# A nanobody against UPF0235 protein HND53_08985

The target is UPF0235 protein HND53_08985 from Pseudomonadota.

Target sequence: MSFYDWQDKNLLLKLHVQPRAKENSIVGIYNDNLKLKIKSPPVENKANKEIASYLAKEFSVTKSNVELISGQLNRDKKFLVKGVNVLPEWFKDLTE

Starting nanobody, numbered sequentially along the chain like the target: EVQLVESGGGLVQAGGSLRLSCVASGITFGLRNVAWYRQPPGNERDWVATIFYSLTFYADSVKGRFTVSRDNAKNTLYLQMNSLEPEDTATYYCWDNSYDIWGQGTLVTVSS

Backbone model:
Amino acid sequence: MSFYDWQDKNLLLKLHVQPRAKENSIVGIYNDNLKLKIKSPPVENKANKEIASYLAKEFSVTKSNVELISGQLNRDKKFLVKGVNVLPEWFKDLTE
Amino acid sequence: EVQLVESGGGLVQAGGSLRLSCVASGITFGLRNVAWYRQPPGNERDWVATIFYSLTFYADSVKGRFTVSRDNAKNTLYLQMNSLEPEDTATYYCWDNSYDIWGQGTLVTVSS
């Protein structure tokens, strides 16, 4: 139902990814997923690496703390963000 | 040089169990993000389970029936599949996130 789940400081995010965007951005909620536009082409690992880098920056964690959990070949993906101490404003806006 | 080799597939009756293995060479699984996917006949490859450090994650369709684990001493990823259903029939693939490599797959057929 929700686009996110917490386990301690680990945040599981359910994403709906739109590739080939002009810039990376959070669009809002789409079918209970967080809709994310990504600059990368829709090809395999490029989008996933770009998503990981973007989320790491947004949550102020290192890239090694952002991992694709599911959806290697799908636009609907789950990413784990480990060790979250700081929440971006868009996350607070969407969840509070 | 980096290879993943799945094994343990076969024909099993509905309600039965199988344990799949994925042995890595050229890399060490360690605490890395590794996963099982499956491809039913005529369908797309779907996510099954992921292990990352001590955390495990499962597709809703397999929760409570499948268990992912790894044995770092043997550099092996496992998938214990219990209470198998005909809908679990698929080729099962091991995937390593960091290298983005897949094994060749192991076929599981569940008969009614």
């Amino acid at each position: 139902m929700s686009f996110y789940d917490w386990q301690d400081k680990n945040l599981l995010l359910k994403l709906h990814v739109q590739p080939r965007a002009k810039e990376n951005s959070i669009v809002g909620i789409y079918n209970d997923n967080l809709k994310l536009k990504i600059k990368s082409p829709p090809v395999e690992n490029k989008a996933n690496k770009e998503i990981a880098s973007y989320l790491a920056k947004e949550f102020s964690v290192t890239k090694s703390n952002v991992e694709l959990i599911s959806g290697q070949l799908n636009r609907d993906k789950k990413f784990l963000v480990k060790g979250v101490n700081v929440l971006p404003e868009w996350f607070k806006d969407l969840t509070e | 040089e980096v290879q993943l080799v799945e094994s343990g597939g076969g024909l099993v009756q509905a309600g039965g169990s199988l344990r799949l293995s994925c042995v890595a060479s050229g890399i060490t699984f360690g605490l890395r993000n590794v996963a099982w996917y499956r491809q039913p006949p005529g369908n797309e490859r779907d996510w099954v389970a992921t292990i990352f450090y001590s955390l495990t994650f499962y597709a809703d369709s397999v929760k409570g029936r499948f268990t992912v684990s790894r044995d770092n001493a043997k550099n092996t990823l496992y998938l214990q599949m219990n209470s198998l259903e005909p809908e679990d029939t698929a080729t099962y693939y091991c995937w390593d996130n960091s290298y983005d490599i897949w094994g060749q797959g192991t076929l599981v057929t569940v008969s009614s």

Every structure and binding outcome here comes from a computer model of the interface, and none is measured.

## CDR2 and its neighbors

Q: The binder's CDR2 residue Thr50 rests against target Ile69 and hydrogen-bonds to its backbone, while binder Leu55 grazes target Gln7, Asn10 and Leu80. What does T50R+L55A do?

A: Computed binding goes down sharply, and the model finds no reliable way to place the binder. A long, charged arginine may not fit where threonine sits, though the shortened side chain at 55 could also contribute. The starting design remains the template, the best so far, on which the next step builds.

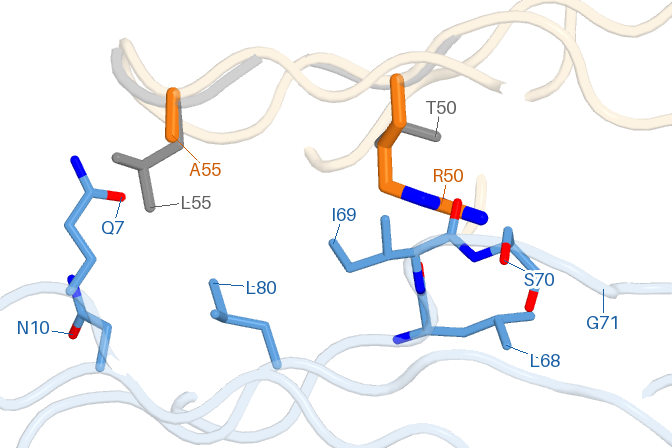
T50R+L55A laid onto the template's pose near target Ile69 and Leu80, with old side chains gray, new ones orange and target residues blue. These views use one predicted model apiece and draw its polar contacts as dashes; the description keeps to bonds found in a majority of the models.

Q: Binder Asn33, in CDR1, hydrogen-bonds to target Glu67 and the backbone of Leu68. Binder Phe57, in CDR2, lies on target Leu12, Ile69 and Leu80. How does N33H+F57L fare?

A: It is strongly disfavored by the calculation and dropped. No trustworthy complex emerges. Histidine may disturb the hydrogen bonds, or leucine may cover too little of the hydrophobic patch; this step cannot separate the two.

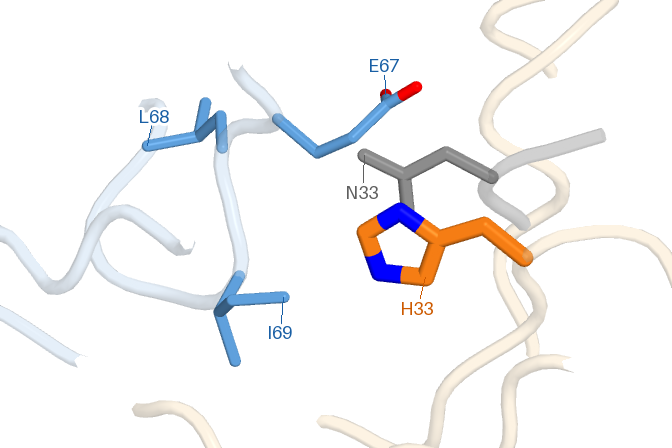
N33H beside target Glu67, Leu68 and Ile69.

## CDR2 and CDR3

Q: Binder Tyr53, in CDR2, only brushes target Lys82. Binder Asp100, in CDR3, leans on target Asn45 and hydrogen-bonds to Gln72. What follows from Y53N+D100N?

A: Predicted binding is improved, and both mutations enter the template. Each asparagine keeps the contacts of the residue it replaces, so the contacts do not explain the gain. Shedding a little-used ring or a negative charge might help, but neither is tested alone.

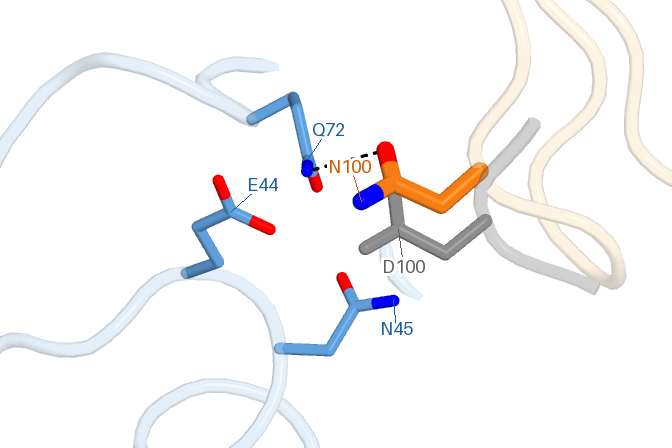
D100N with target Glu44, Asn45 and Gln72.

Q: Binder Phe52, in CDR2, sits against target Glu67, Leu80 and Lys82, while binder Asn100 meets Asn45 and Gln72. What about F52Y+N100D?

A: Predicted binding is essentially unchanged, so the template stays. Tyr52 hydrogen-bonds to Glu67 and Lys82 but leaves Leu80, and Asp100 hydrogen-bonds to both Asn45 and Gln72. The new bonds bring no net gain, perhaps because polar groups must give up water to form them.

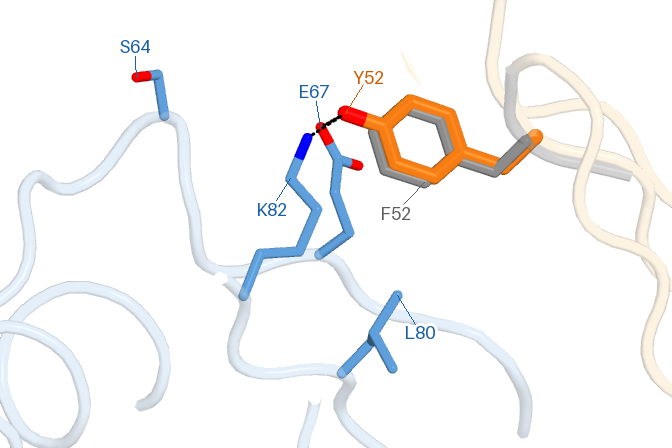
F52Y among target Glu67, Leu80 and Lys82.

Q: Binder Thr56, in CDR2, has no lasting contact with the target, and Asn97, in CDR3, now only skims target Glu67 and Leu68. Where does T56I+N97Y lead?

A: Computed binding goes down, and neither mutation is kept. Ile56 still makes no steady contact. Tyr97 presses against Glu67 and Leu68, while the binder's framework residue Trp47 loses a contact with target Lys78. The ring may nudge the binder out of place, though an indirect effect of Ile56 is possible.

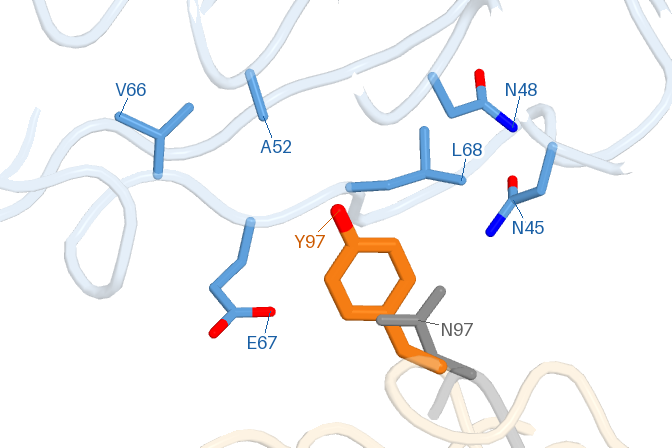
N97Y near target Val66, Glu67 and Leu68.

## Along the target strand from Glu67 to Ile69

Q: Binder Asn33 and Thr50 hydrogen-bond to the backbone of target Leu68 and Ile69, respectively, and Asn33 also bonds to Glu67. What happens with N33F+T50F?

A: The variant is expected to be a much weaker binder and is set aside. The model cannot settle on a bound arrangement. Phenylalanine side chains offer the strand no ordinary hydrogen bonds and probably crowd it, but the blame cannot be divided here.

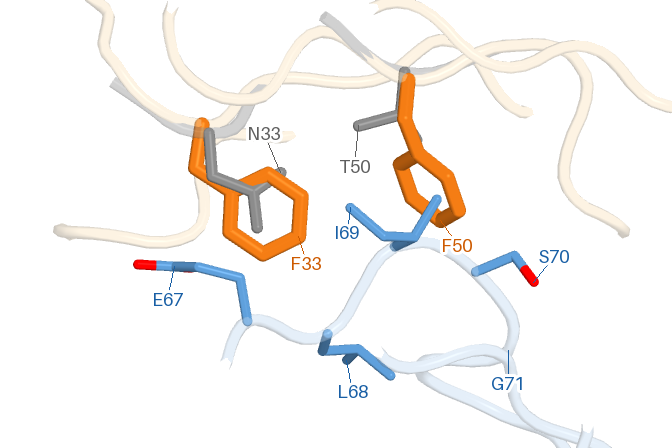
N33F+T50F laid onto the template's pose along target Glu67 to Gly71.

Q: Binder Phe52 contacts target Glu67, Leu80 and Lys82, and binder Leu55 lies just within reach of Gln7, Asn10 and Leu80. What comes of F52L+L55M?

A: The pair is favored by the calculation and joins the template. Leu52 keeps only Glu67, Met55 settles against Leu80, and binder Trp47 loses its contact with Lys78. Flexible methionine plausibly takes over the hydrophobic contact that the ring gives up, although neither mutation can be credited alone.

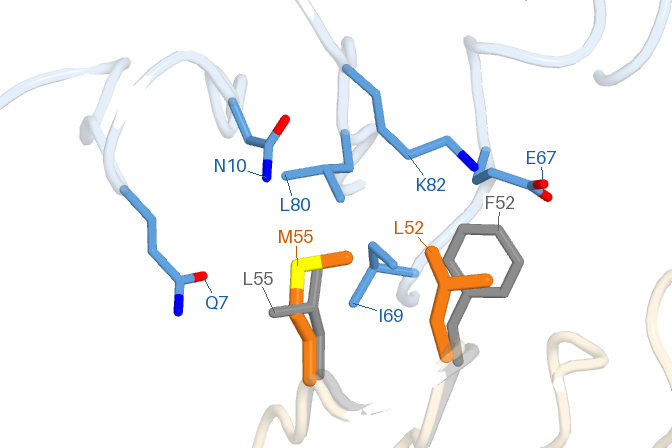
F52L+L55M near target Glu67, Leu80 and Lys82.

Q: Binder Asn33 bonds to target Glu67 and the Leu68 backbone, and binder Leu52 also lies against Glu67. How does N33R+L52H turn out?

A: Predicted binding is greatly reduced, and the template stands. There is no dependable model of the complex. Arginine could in principle pair with glutamate, but its bulk, or a polar ring at 52, may prevent a close approach.

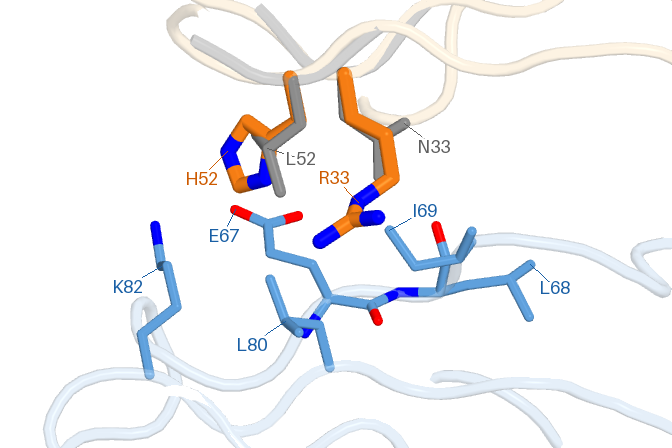
N33R+L52H laid onto the template's pose near target Glu67, Leu68 and Lys82.

Q: Binder Leu52 touches target Glu67, and binder Met55 touches Leu80. What is the effect of L52I+M55S?

A: It is predicted to be damaging and is not carried forward. Ile52 holds on to Glu67 and also reaches Ile69, but Ser55 has no steady partner. Leaving Leu80 less covered is a likely cost, though isoleucine's different branching may matter too.

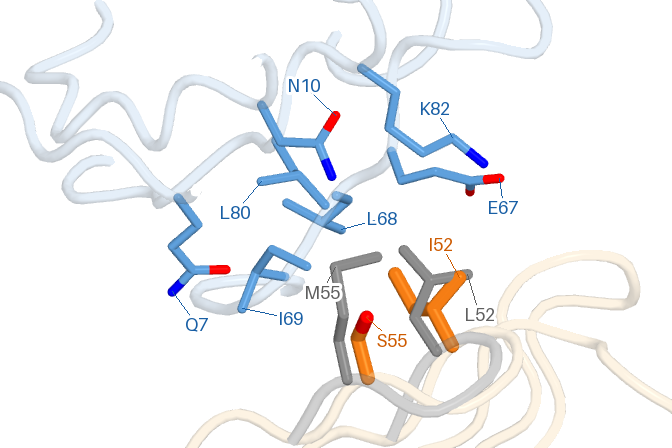
L52I+M55S near target Glu67, Ile69 and Leu80.

## CDR1

Q: Binder Asn33 hydrogen-bonds to the acidic side chain of target Glu67 and the backbone of Leu68. What does N33K do by itself?

A: Computed binding goes down, so Asn33 stays. Lys33 keeps the backbone bond and forms a salt bridge with Glu67, as does binder Arg32. Elsewhere, close contacts disappear between binder Tyr37 and target Gln72, binder Arg45 and target Leu73, and binder Asn100 and target Asn45. The longer side chain seems to shift the binder, costing more than the charge pairs return.

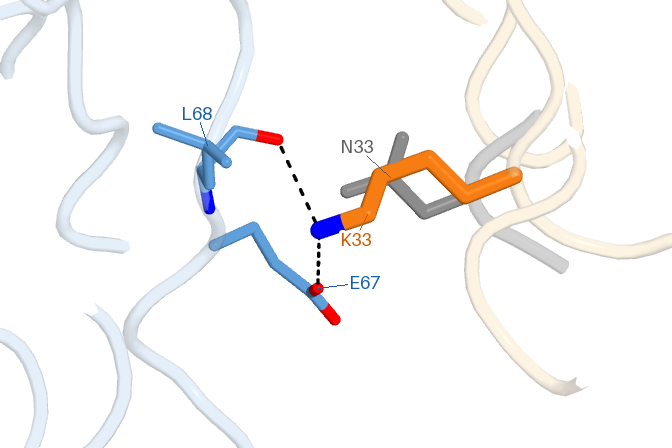
N33K with target Glu67 and Leu68.

Q: Binder Val34, in CDR1, has no steady contact with the target. What does V34M bring?

A: This mutation is predicted to be advantageous and becomes part of the template. Met34 makes no steady contact either, but the interface around it changes. Binder Arg32 forms a salt bridge with target Glu67 and nears the like-charged Lys82. Binder Asn33 loses its bond to Glu67, and Asn100 loses touch with Asn45. The benefit is presumably indirect, perhaps from repacking that repositions CDR1.

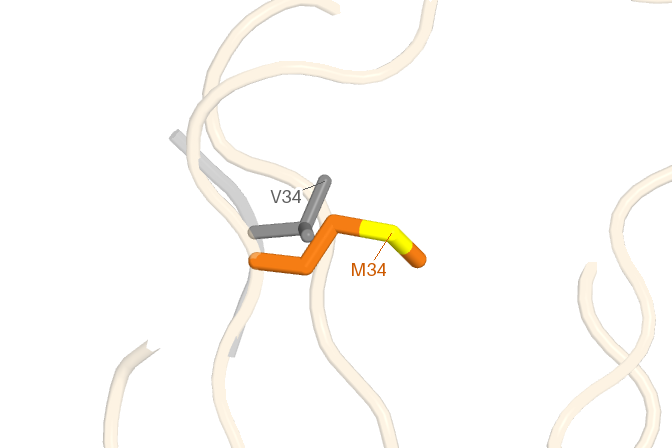
V34M, with no target residue close enough to be drawn.

## Around Glu67 and Ile69

Q: Binder Thr50 still lies against target Ile69 and bonds to its backbone. How does T50F fare alone?

A: Predicted binding is severely reduced, and threonine is retained. With no convincing placement of the binder, this mutation alone suffices to upset the modeled complex. As the arginine variant also suggests, the position probably has room only for something small, and it may need the hydroxyl.

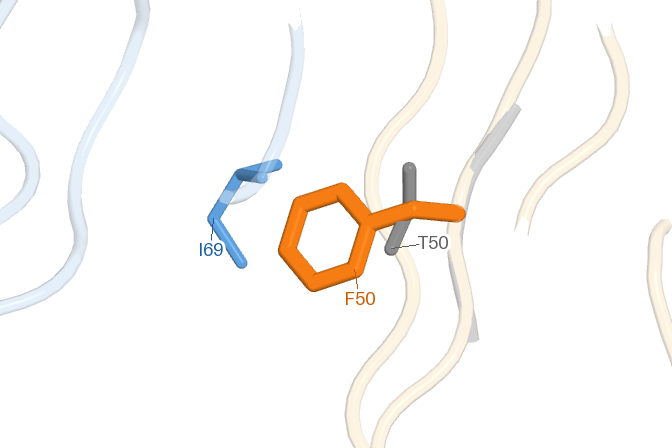
T50F laid onto the template's pose beside target Ile69.

Q: Binder Leu52 rests against target Glu67. What follows from L52D?

A: The calculation strongly disfavors it, and Leu52 stays. Asp52 gains a salt bridge to target Lys82, and binder Asn97 gains a hydrogen bond to Glu67. However, Asp52 also sits against Glu67, bringing negative charges together. Repulsion and the cost of partly burying a charge probably outweigh the gains.

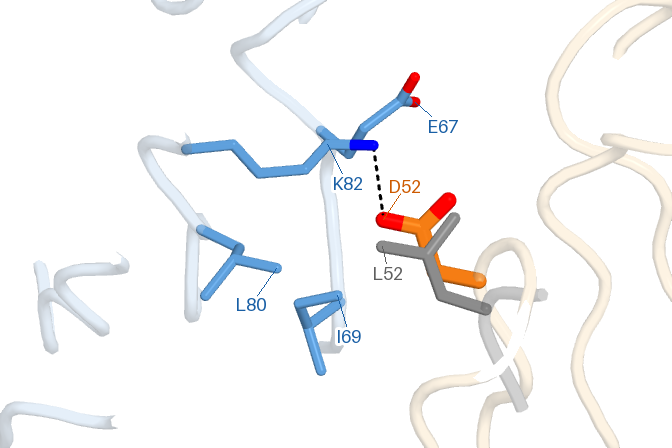
L52D among target Glu67, Ile69, Leu80 and Lys82.

Q: Binder Arg32, in CDR1, forms a salt bridge with target Glu67 while lying near the positive Lys82. What happens with R32I?

A: The mutation is predicted to be tolerated, with no clear gain, so the template keeps arginine. Ile32 has no steady target contact. Attraction and repulsion may have roughly canceled, which suggests that this salt bridge is not what makes V34M helpful.

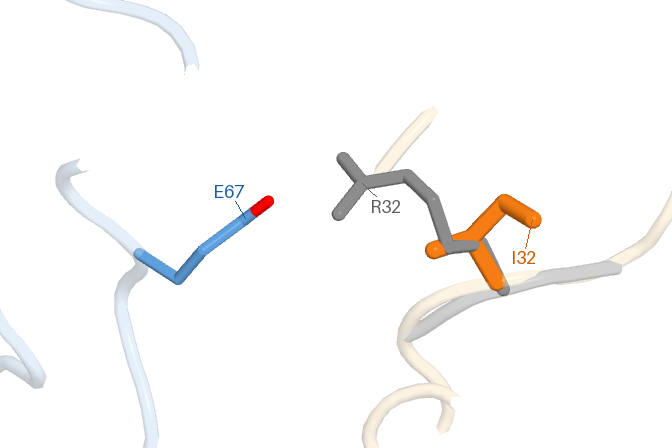
R32I and target Glu67.

Q: Binder Leu52 has target Glu67 as its partner. Where does L52R lead?

A: Computed binding falls steeply, and the mutation is discarded. The model yields no credible complex. Arginine could complement Glu67, but it is long and Lys82 is nearby. With both aspartate and arginine faring badly, this spot between opposite charges appears to prefer an uncharged side chain.

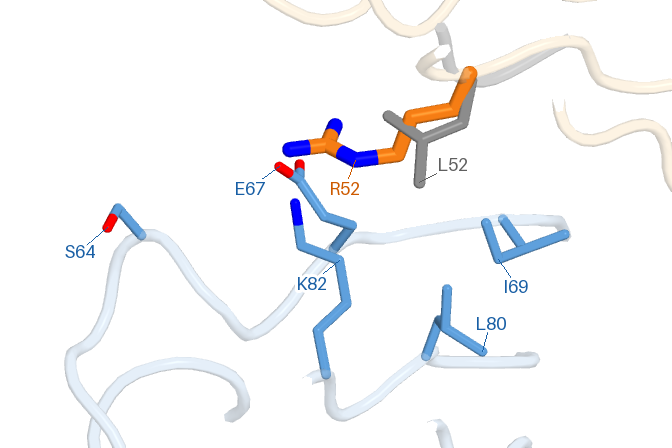
L52R laid onto the template's pose near target Glu67, Leu80 and Lys82.

## The hydrophobic patch and the adjoining strand

Q: Binder Leu52 meets target Glu67, and binder Phe57 covers Leu12, Ile69 and Leu80. What about L52T+F57V?

A: A far weaker binder is expected, and the template is unchanged. The bound position becomes too uncertain to read contacts from. Both side chains shrink and may leave gaps, but their separate effects are unknown.

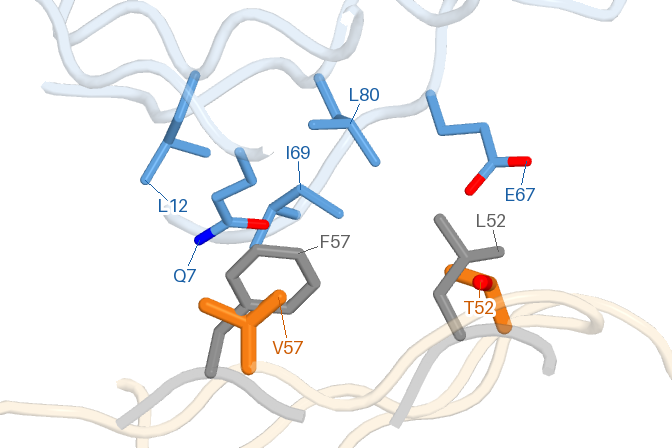
L52T+F57V near target Leu12, Glu67, Ile69 and Leu80.

Q: The ring of binder Phe57 spans target Leu12, Ile69 and Leu80. What does F57N do alone?

A: It is predicted to be highly damaging, so Phe57 remains. No reliable complex is found. A small, polar amide is probably a poor cover for these greasy side chains. The leucine and valine variants, though each includes another mutation, also fit a need for a large hydrophobic surface.

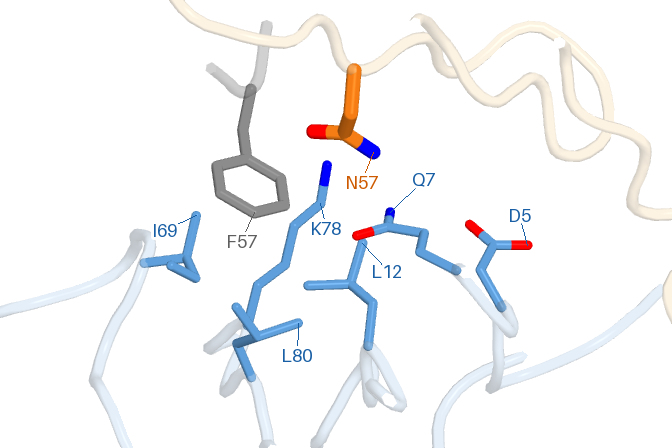
F57N near target Leu12, Ile69 and Leu80.

Q: Binder Asn33 now hydrogen-bonds only to the backbone of target Leu68. How does N33W fare?

A: Predicted binding is drastically reduced, and asparagine is kept. The model cannot place this variant with any assurance. Every replacement tried at 33 is larger than asparagine and belongs to a disfavored design, which points to limited room beside the strand.

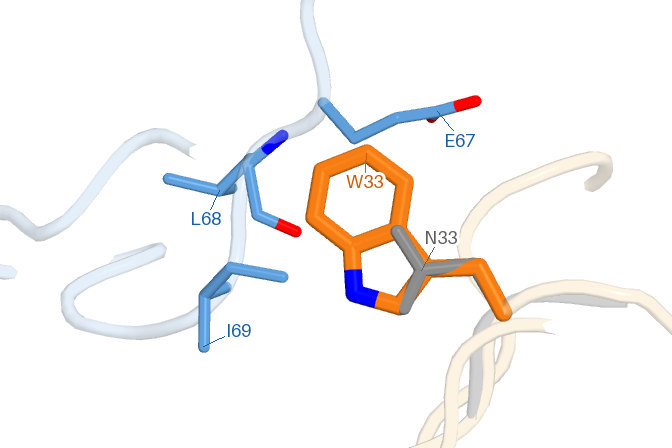
N33W laid onto the template's pose beside target Glu67, Leu68 and Ile69.

## What this target wants from a binder

The best design carries V34M+F52L+Y53N+L55M+D100N. It is expected to be a much stronger binder than the starting nanobody, and its interface is modeled with confidence.

Final sequence: EVQLVESGGGLVQAGGSLRLSCVASGITFGLRNMAWYRQPPGNERDWVATILNSMTFYADSVKGRFTVSRDNAKNTLYLQMNSLEPEDTATYYCWDNSYNIWGQGTLVTVSS

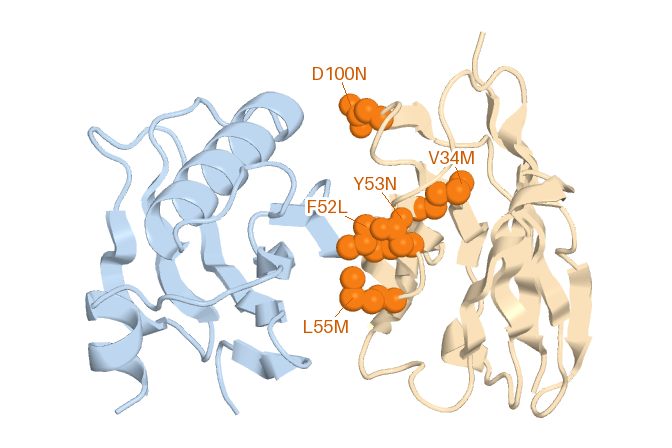
The whole final complex, with the target pale blue, the binder pale orange and side chains that differ from the start as orange spheres.

The predictions favor compact, polar side chains against the target's strand: binder Asn33 bonding to the Leu68 backbone and Thr50 to the Ile69 backbone. They favor a large hydrophobic ring, Phe57, over target Leu12, Ile69 and Leu80. Beside it, position 52 does best uncharged and fairly large, with Leu52 on target Glu67 and Met55 on Leu80 the preferred pair. Met34 helps without steady target contact, while Asn53 and Asn100, the latter bonding to target Gln72, are supported only as a pair.

Other binder residues carry the rest of the modeled interface but are never varied. Trp47 lies on target Ile69, Ser70 and Lys78, and Tyr37 bonds to the backbone of Gly71 and Gln72. Arg45, Trp95 and Trp102 gather around target Gln72 and Leu73.

The calculations argue against bulk at binder positions 33 and 50, charge at 52, and a smaller or polar residue at 57. They also give little reason to chase salt bridges with target Glu67 or Lys82, since shape and hydrophobic coverage appear to matter more on this surface.